Substitutions in a Nanobody Against an Anti-Sigma Factor Antagonist

The target is an anti-sigma factor antagonist from the Bacteroidota/Chlorobiota group, possibly a single domain of it.

Target sequence: MMKHSGIKVFRIHNPRATSTIAPEFRTLLIDEINLHPNETIAIDFSKVDYIDSSFIGSLVAAYKEAMPKNVKIKLFGTQERVESTFESTKLYTLFEIYKNFTQLKSKLEE

Starting nanobody, numbered sequentially along the chain: QVQLQESGGGLVQAGGSLRLSCAASGSNLSNAFMGWYRQAPGKQREFVAISYGAIDIYAGSVKGRFTISRDNAKNTVYLQMNSLEPEDTAVYYCNVQLGSDRYWGQGTQVTVSA

Predicted starting complex, target first:
Amino acid sequence: MMKHSGIKVFRIHNPRATSTIAPEFRTLLIDEINLHPNETIAIDFSKVDYIDSSFIGSLVAAYKEAMPKNVKIKLFGTQERVESTFESTKLYTLFEIYKNFTQLKSKLEE
Amino acid sequence: QVQLQESGGGLVQAGGSLRLSCAASGSNLSNAFMGWYRQAPGKQREFVAISYGAIDIYAGSVKGRFTISRDNAKNTVYLQMNSLEPEDTAVYYCNVQLGSDRYWGQGTQVTVSA
Repeated sequence: MMKHSGIKVFRIHNPRATSTIAPEFRTLLIDEINLHPNETIAIDFSKVDYIDSSFIGSLVAAYKEAMPKNVKIKLFGTQERVESTFESTKLYTLFEIYKNFTQLKSKLEE
Repeated sequence: QVQLQESGGGLVQAGGSLRLSCAASGSNLSNAFMGWYRQAPGKQREFVAISYGAIDIYAGSVKGRFTISRDNAKNTVYLQMNSLEPEDTAVYYCNVQLGSDRYWGQGTQVTVSA
């Protein structure tokens, strides 16, 4: 059995990551970044089959907040449609994206 | 003025499962954070999981084994704990945050024997 060592995992359990949840997600993520600098946050997209510009904006805002706090934000579990959106918006240049949490853990920064 | 009633703790062998419940009372809890912390003997209280809107947040050490869920009609948060390990032994505390107010349950003991 695999143990998760010191990472907080944000799971989005709504199949659509859109403007209806983007503000609450942004607030939660930015609060975590500010309270726990120098740590890793993982975001679980495994239940998400659609993402819009509002949610993308929330991810970008979190990235900008994380940089000066040395917080690593890593994504995993993206489905094909969401992956296509990340490619077209070039989000992969900002975030490491993994197949699943097991892969993410195996690549933790040294 | 939120009151919390926890249940579901107990003794279980490693590999087993338990389900914790925390019923809360209050006027408008739909915008509340509801979740669980735990404290093992000799350790500080640590975060386990919390539910807020469409987002669940887990400590990495429990992700994949524990699932938080919520029944808003009953103002109740649940923690389904599977694949329990001796290291999960702790007092589990229900936590509700509503605005700037924070409420804690009395705690329920979970003991996982090898």

All structures, and all gains or losses of binding, are computed rather than measured.

The first variant changes A to L at position 54, in the binder's CDR2, and predicted binding is much weaker. A54 rests against target I21 while its backbone forms hydrogen bonds with target H13 and E24. Leucine leaves no reliable model of the complex, perhaps because its bulk keeps the backbone from approaching these partners.

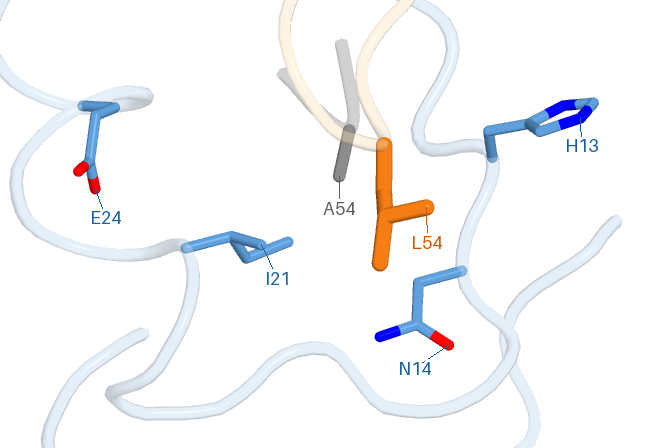
A to L at position 54 near target H13, I21 and E24, with the old side chain gray, the new one orange and target residues blue. Here and below, any dashes link polar atoms that lie close in one sampled model; the text counts only contacts that most of the models share.

Changing D to T at position 56, also in CDR2, makes the modelled interface deteriorate sharply. D56 pairs its backbone with target R11, forms a salt bridge to the same arginine and makes a hydrogen bond to target H13. Neutral threonine cannot supply the salt bridge, which may be part of why the variant finds no convincing placement.

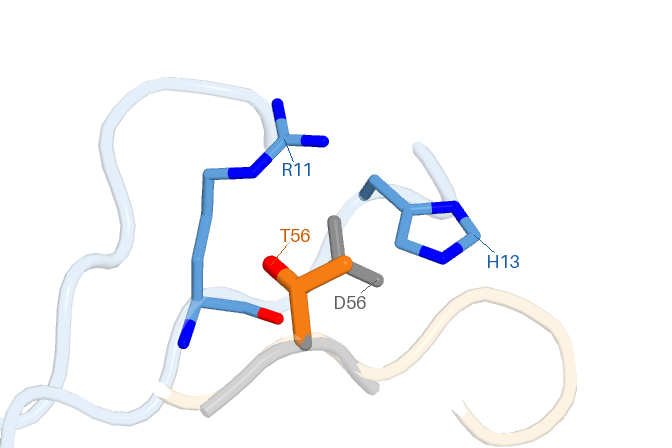
D to T at position 56, overlaid on the parent pose beside target R11 and H13.

The next variant combines A to E at position 54 with A to Y at position 59. Computed binding goes down steeply, and the binding mode becomes uncertain. Both CDR2 alanines, of which A59 only grazes target I7, give way to larger residues. Glutamate could be crowded, or repelled by target E24, but its effect cannot be separated from that of the tyrosine.

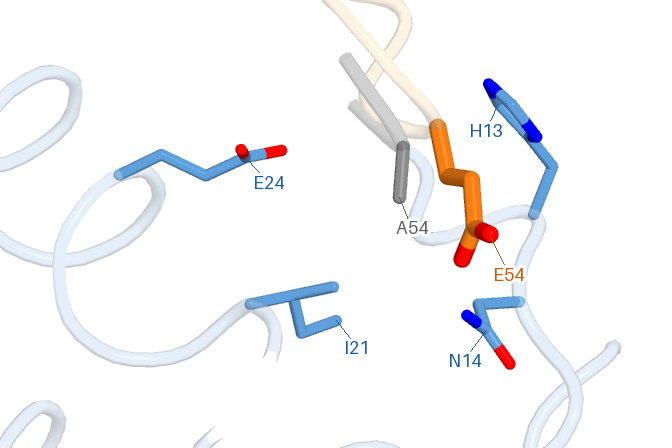
A to E at position 54, overlaid on the parent pose near target H13, I21 and E24.

A substitution of N to G at position 31, in CDR1, is predicted to be helpful. Neither residue keeps a steady contact with the target, so the contacts do not explain the gain. This variant becomes the parent sequence.

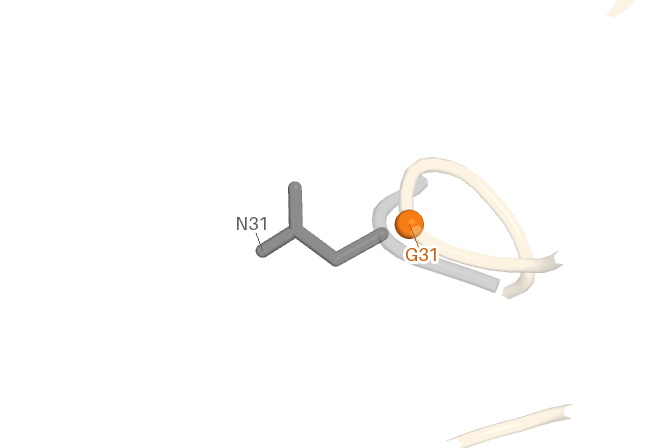
N to G at position 31, with no target residue near enough to show.

With Y to R at position 58, predicted binding is far weaker. Y58, in CDR2, lays its ring against target R11 and makes a backbone hydrogen bond to target V9. The variant cannot be placed with confidence. A plausible reason is that it removes an aromatic surface suited to arginine and sets like charges side by side.

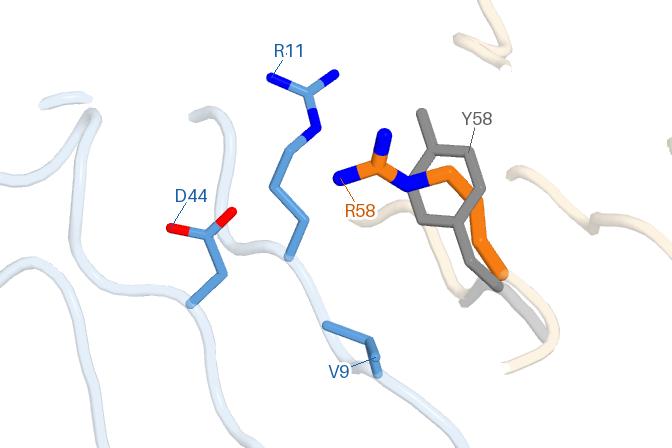
Y to R at position 58, overlaid on the parent pose with target V9, R11 and D44.

Together, F to V at position 33 and Y to L at position 52 are predicted to be very harmful. F33 in CDR1 and Y52 in CDR2 both touch target L28, on a helix, and Y52 also meets target E24. Smaller side chains may leave this helix poorly covered, but there is no dependable structure to check, and neither substitution is tested alone.

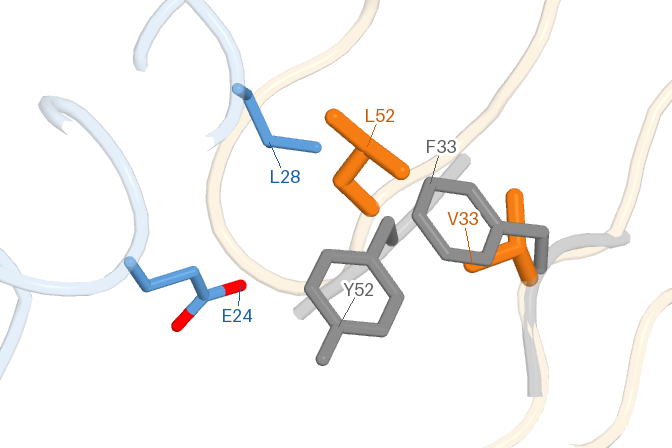
F to V at position 33 and Y to L at position 52, overlaid on the parent pose near target E24 and L28.

When N to D at position 28 accompanies R to E at position 102, computed binding drops heavily and no clear binding mode remains. The original residues, in the binder's CDR1 and CDR3 respectively, have no persistent target contacts. Both substitutions make the binder more negative, but the contacts offer no explanation for the loss.

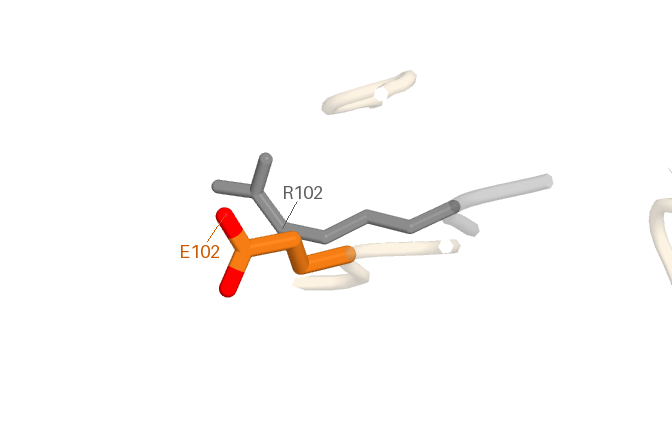
R to E at position 102, with no target residue in range.

Another variant carries I to F at position 55 and Y to W at position 58, and the modelled interface deteriorates severely. I55, in CDR2, sits in a hydrophobic patch formed by target F10, I12, F25 and L28, while Y58 covers target R11. The replacements remain hydrophobic but are larger, so poor fit at either site could account for the unresolved complex.

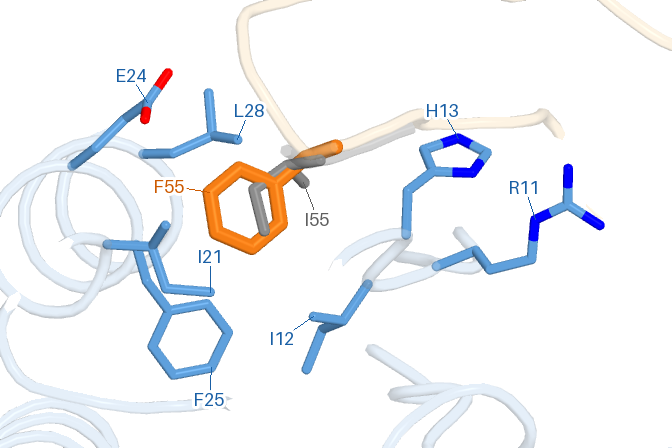
I to F at position 55 among target I12, I21, F25 and L28.

For Y to K at position 52, predicted binding is stronger. Tyrosine lies against target E24 and L28. Lysine gives up the L28 contact but stays against E24 and forms a salt bridge with it, and this pairing of opposite charges is the likely source of the gain. K52 joins G31 in the parent sequence.

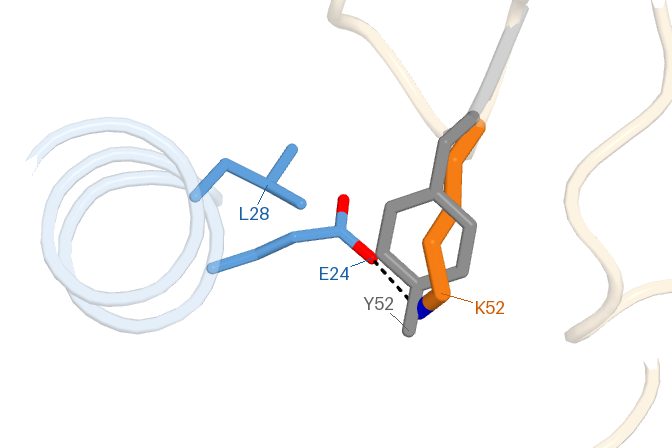
Y to K at position 52 beside target E24 and L28.

Computed binding goes down with D to H at position 56. Histidine retains the backbone pairing with target R11 and still touches target H13, but the salt bridge and the hydrogen bond to H13 disappear. Binder G53 and A54 also each lose a backbone hydrogen bond to H13, suggesting that aspartate helps hold the neighboring turn in place.

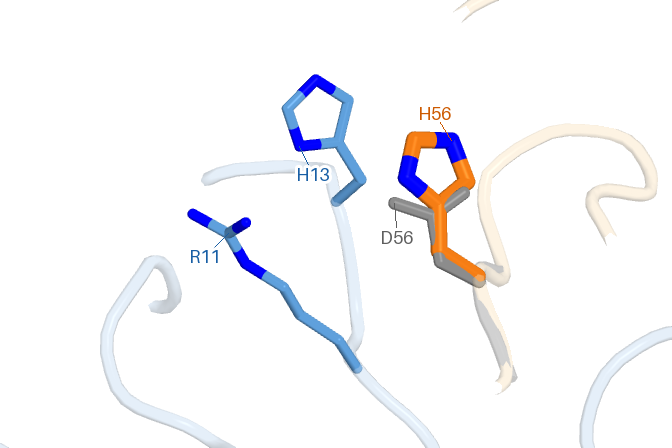
D to H at position 56 with target R11 and H13.

Replacing A with S at position 54 is predicted to be harmless, though it brings no advantage. Serine preserves the backbone hydrogen bonds to target H13 and loses the contact with target I21. Given the result with leucine, small size seems to matter more here than hydrophobicity. The parent sequence keeps alanine.

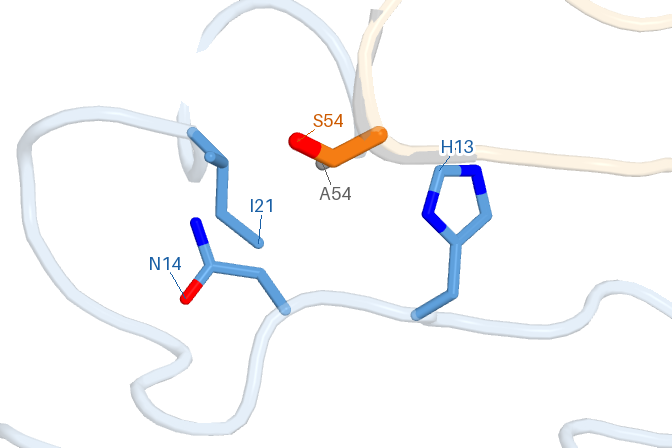
A to S at position 54 near target H13, N14 and I21.

With F to I at position 33 and D to G at position 101, the modelled interface improves. I33 only brushes target L28, where phenylalanine made fuller contact, and binder K52 now settles against that leucine. Binder position 101, in CDR3, has no steady contact before or after. The repacking may help, but neither substitution can be credited separately. Both enter the parent sequence.

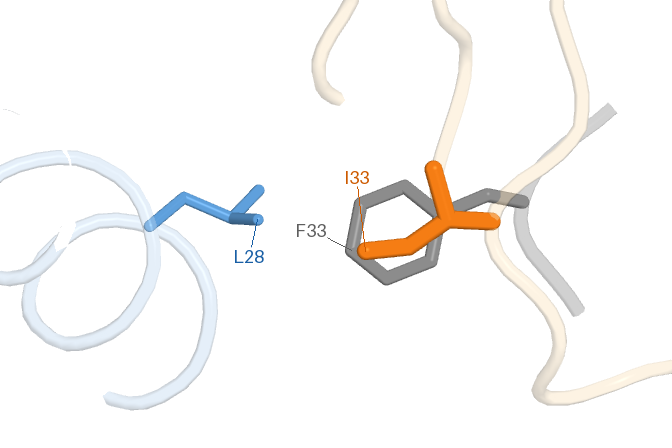
F to I at position 33 next to target L28.

A change of D to I at position 56 is predicted to be highly harmful, and it yields no trustworthy complex. Isoleucine offers neither a charge for target R11 nor a side-chain hydrogen bond for target H13. Like threonine, it branches close to the backbone, which may explain why both fare worse than histidine.

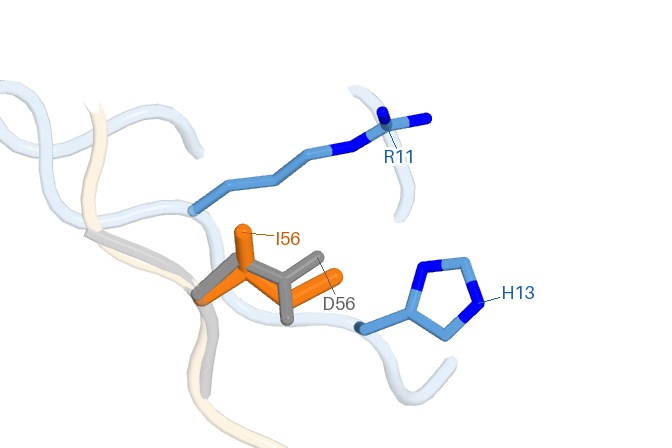
D to I at position 56 beside target R11 and H13.

Pairing I to L at position 55 with Y to K at position 58 makes predicted binding much weaker and the binder's placement doubtful. Leucine alters the shape presented to target I12, F25 and L28, while lysine replaces the ring on target R11 with a positive charge. The earlier arginine result casts suspicion on position 58, but leucine may also contribute.

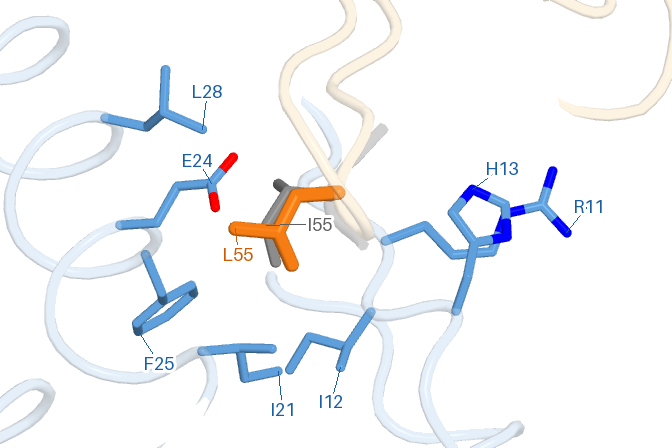
I to L at position 55 among target I12, F25 and L28.

On its own, I to R at position 55 sends computed binding far down. Isoleucine nestles against target I12, F25 and L28, whereas the arginine variant has no well-defined bound position. Burying a long, charged side chain in this nonpolar patch is probably costly.

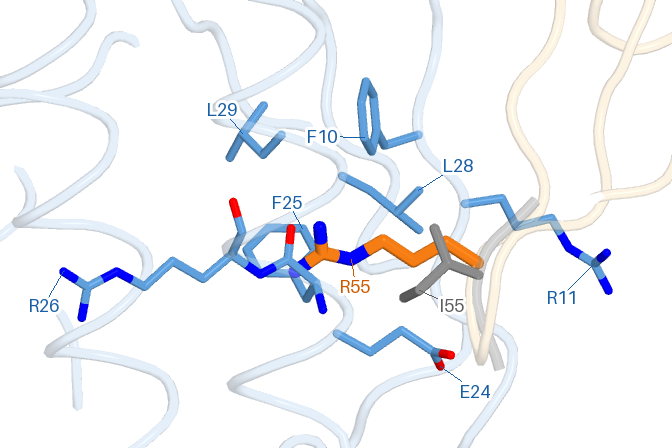
I to R at position 55, overlaid on the parent pose near target F10, F25 and L28.

The modelled interface deteriorates greatly with I to Y at position 57. I57, in CDR2, lies across K8 and F10 on a target strand. Tyrosine gives no credible arrangement, possibly because its ring is too large for the space between the paired backbones and these side chains.

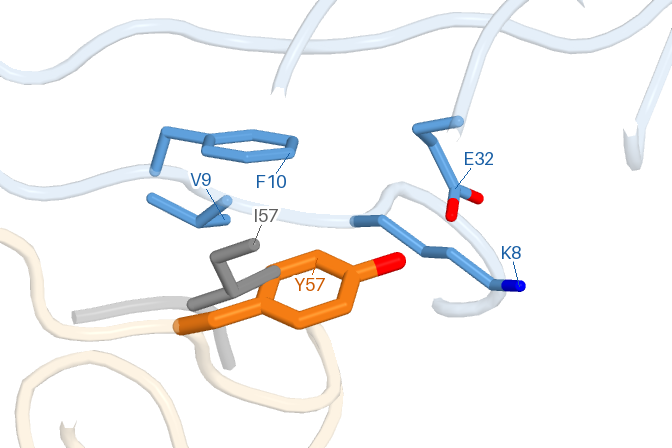
I to Y at position 57 near target K8, V9, F10 and E32.

With D to S at position 56 and I to V at position 57, predicted binding is weaker. Valine keeps the contacts with target K8 and F10. Serine keeps the backbone pairing with target R11 and the hydrogen bond to target H13, but loses the salt bridge. Elsewhere, binder K52 loses its salt bridge to target E24, binder A54 a hydrogen bond to H13, and binder Y58 its contact with R11. The missing charge is a likely cause, although valine's share is unknown.

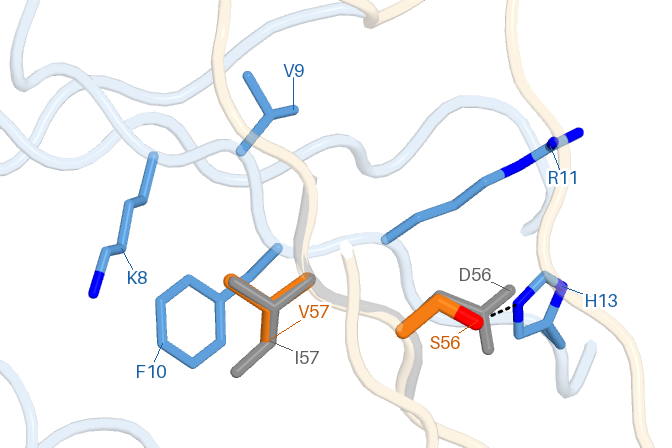
D to S at position 56 and I to V at position 57 with target K8, F10, R11 and H13.

The best design overall carries G31, I33, K52 and G101. Its predicted binding is far stronger than that of the starting nanobody, and its interface is modelled with confidence.

Final sequence: QVQLQESGGGLVQAGGSLRLSCAASGSNLSGAIMGWYRQAPGKQREFVAISKGAIDIYAGSVKGRFTISRDNAKNTVYLQMNSLEPEDTAVYYCNVQLGSGRYWGQGTQVTVSA

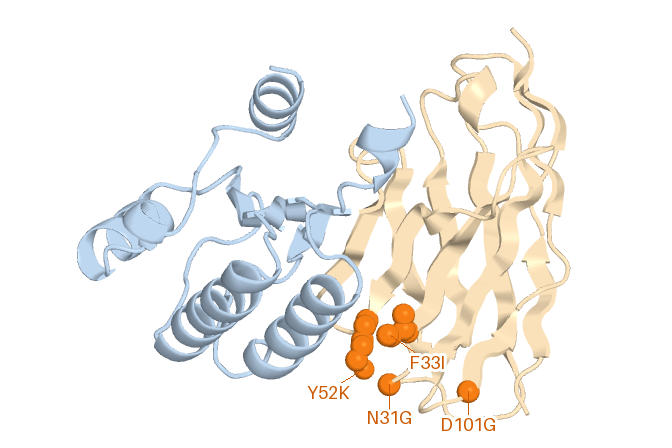
The final complex, with the target pale blue, the binder pale orange and the substituted side chains as orange spheres.

The predictions favor a binder whose backbone runs alongside the target's strand and flanking loops, with binder positions 54, 56, 58 and 60 hydrogen bonding to target H13, R11, V9 and I7 respectively. Along this stretch they favor a small residue at 54, isoleucine at 55 for the hydrophobic patch, aspartate at 56 for target R11 and H13, a compact aliphatic residue at 57, and tyrosine at 58. Lysine at 52 complements target E24. Two framework contacts persist but were never varied: binder F47 against target K8, and binder K63 against target V9 and F101, with a salt bridge to target D44.

The changes to avoid, by these predictions, are bulk at binder positions 54 or 57, positive charge at 55 or 58, and loss of the acid at 56, especially to threonine or isoleucine.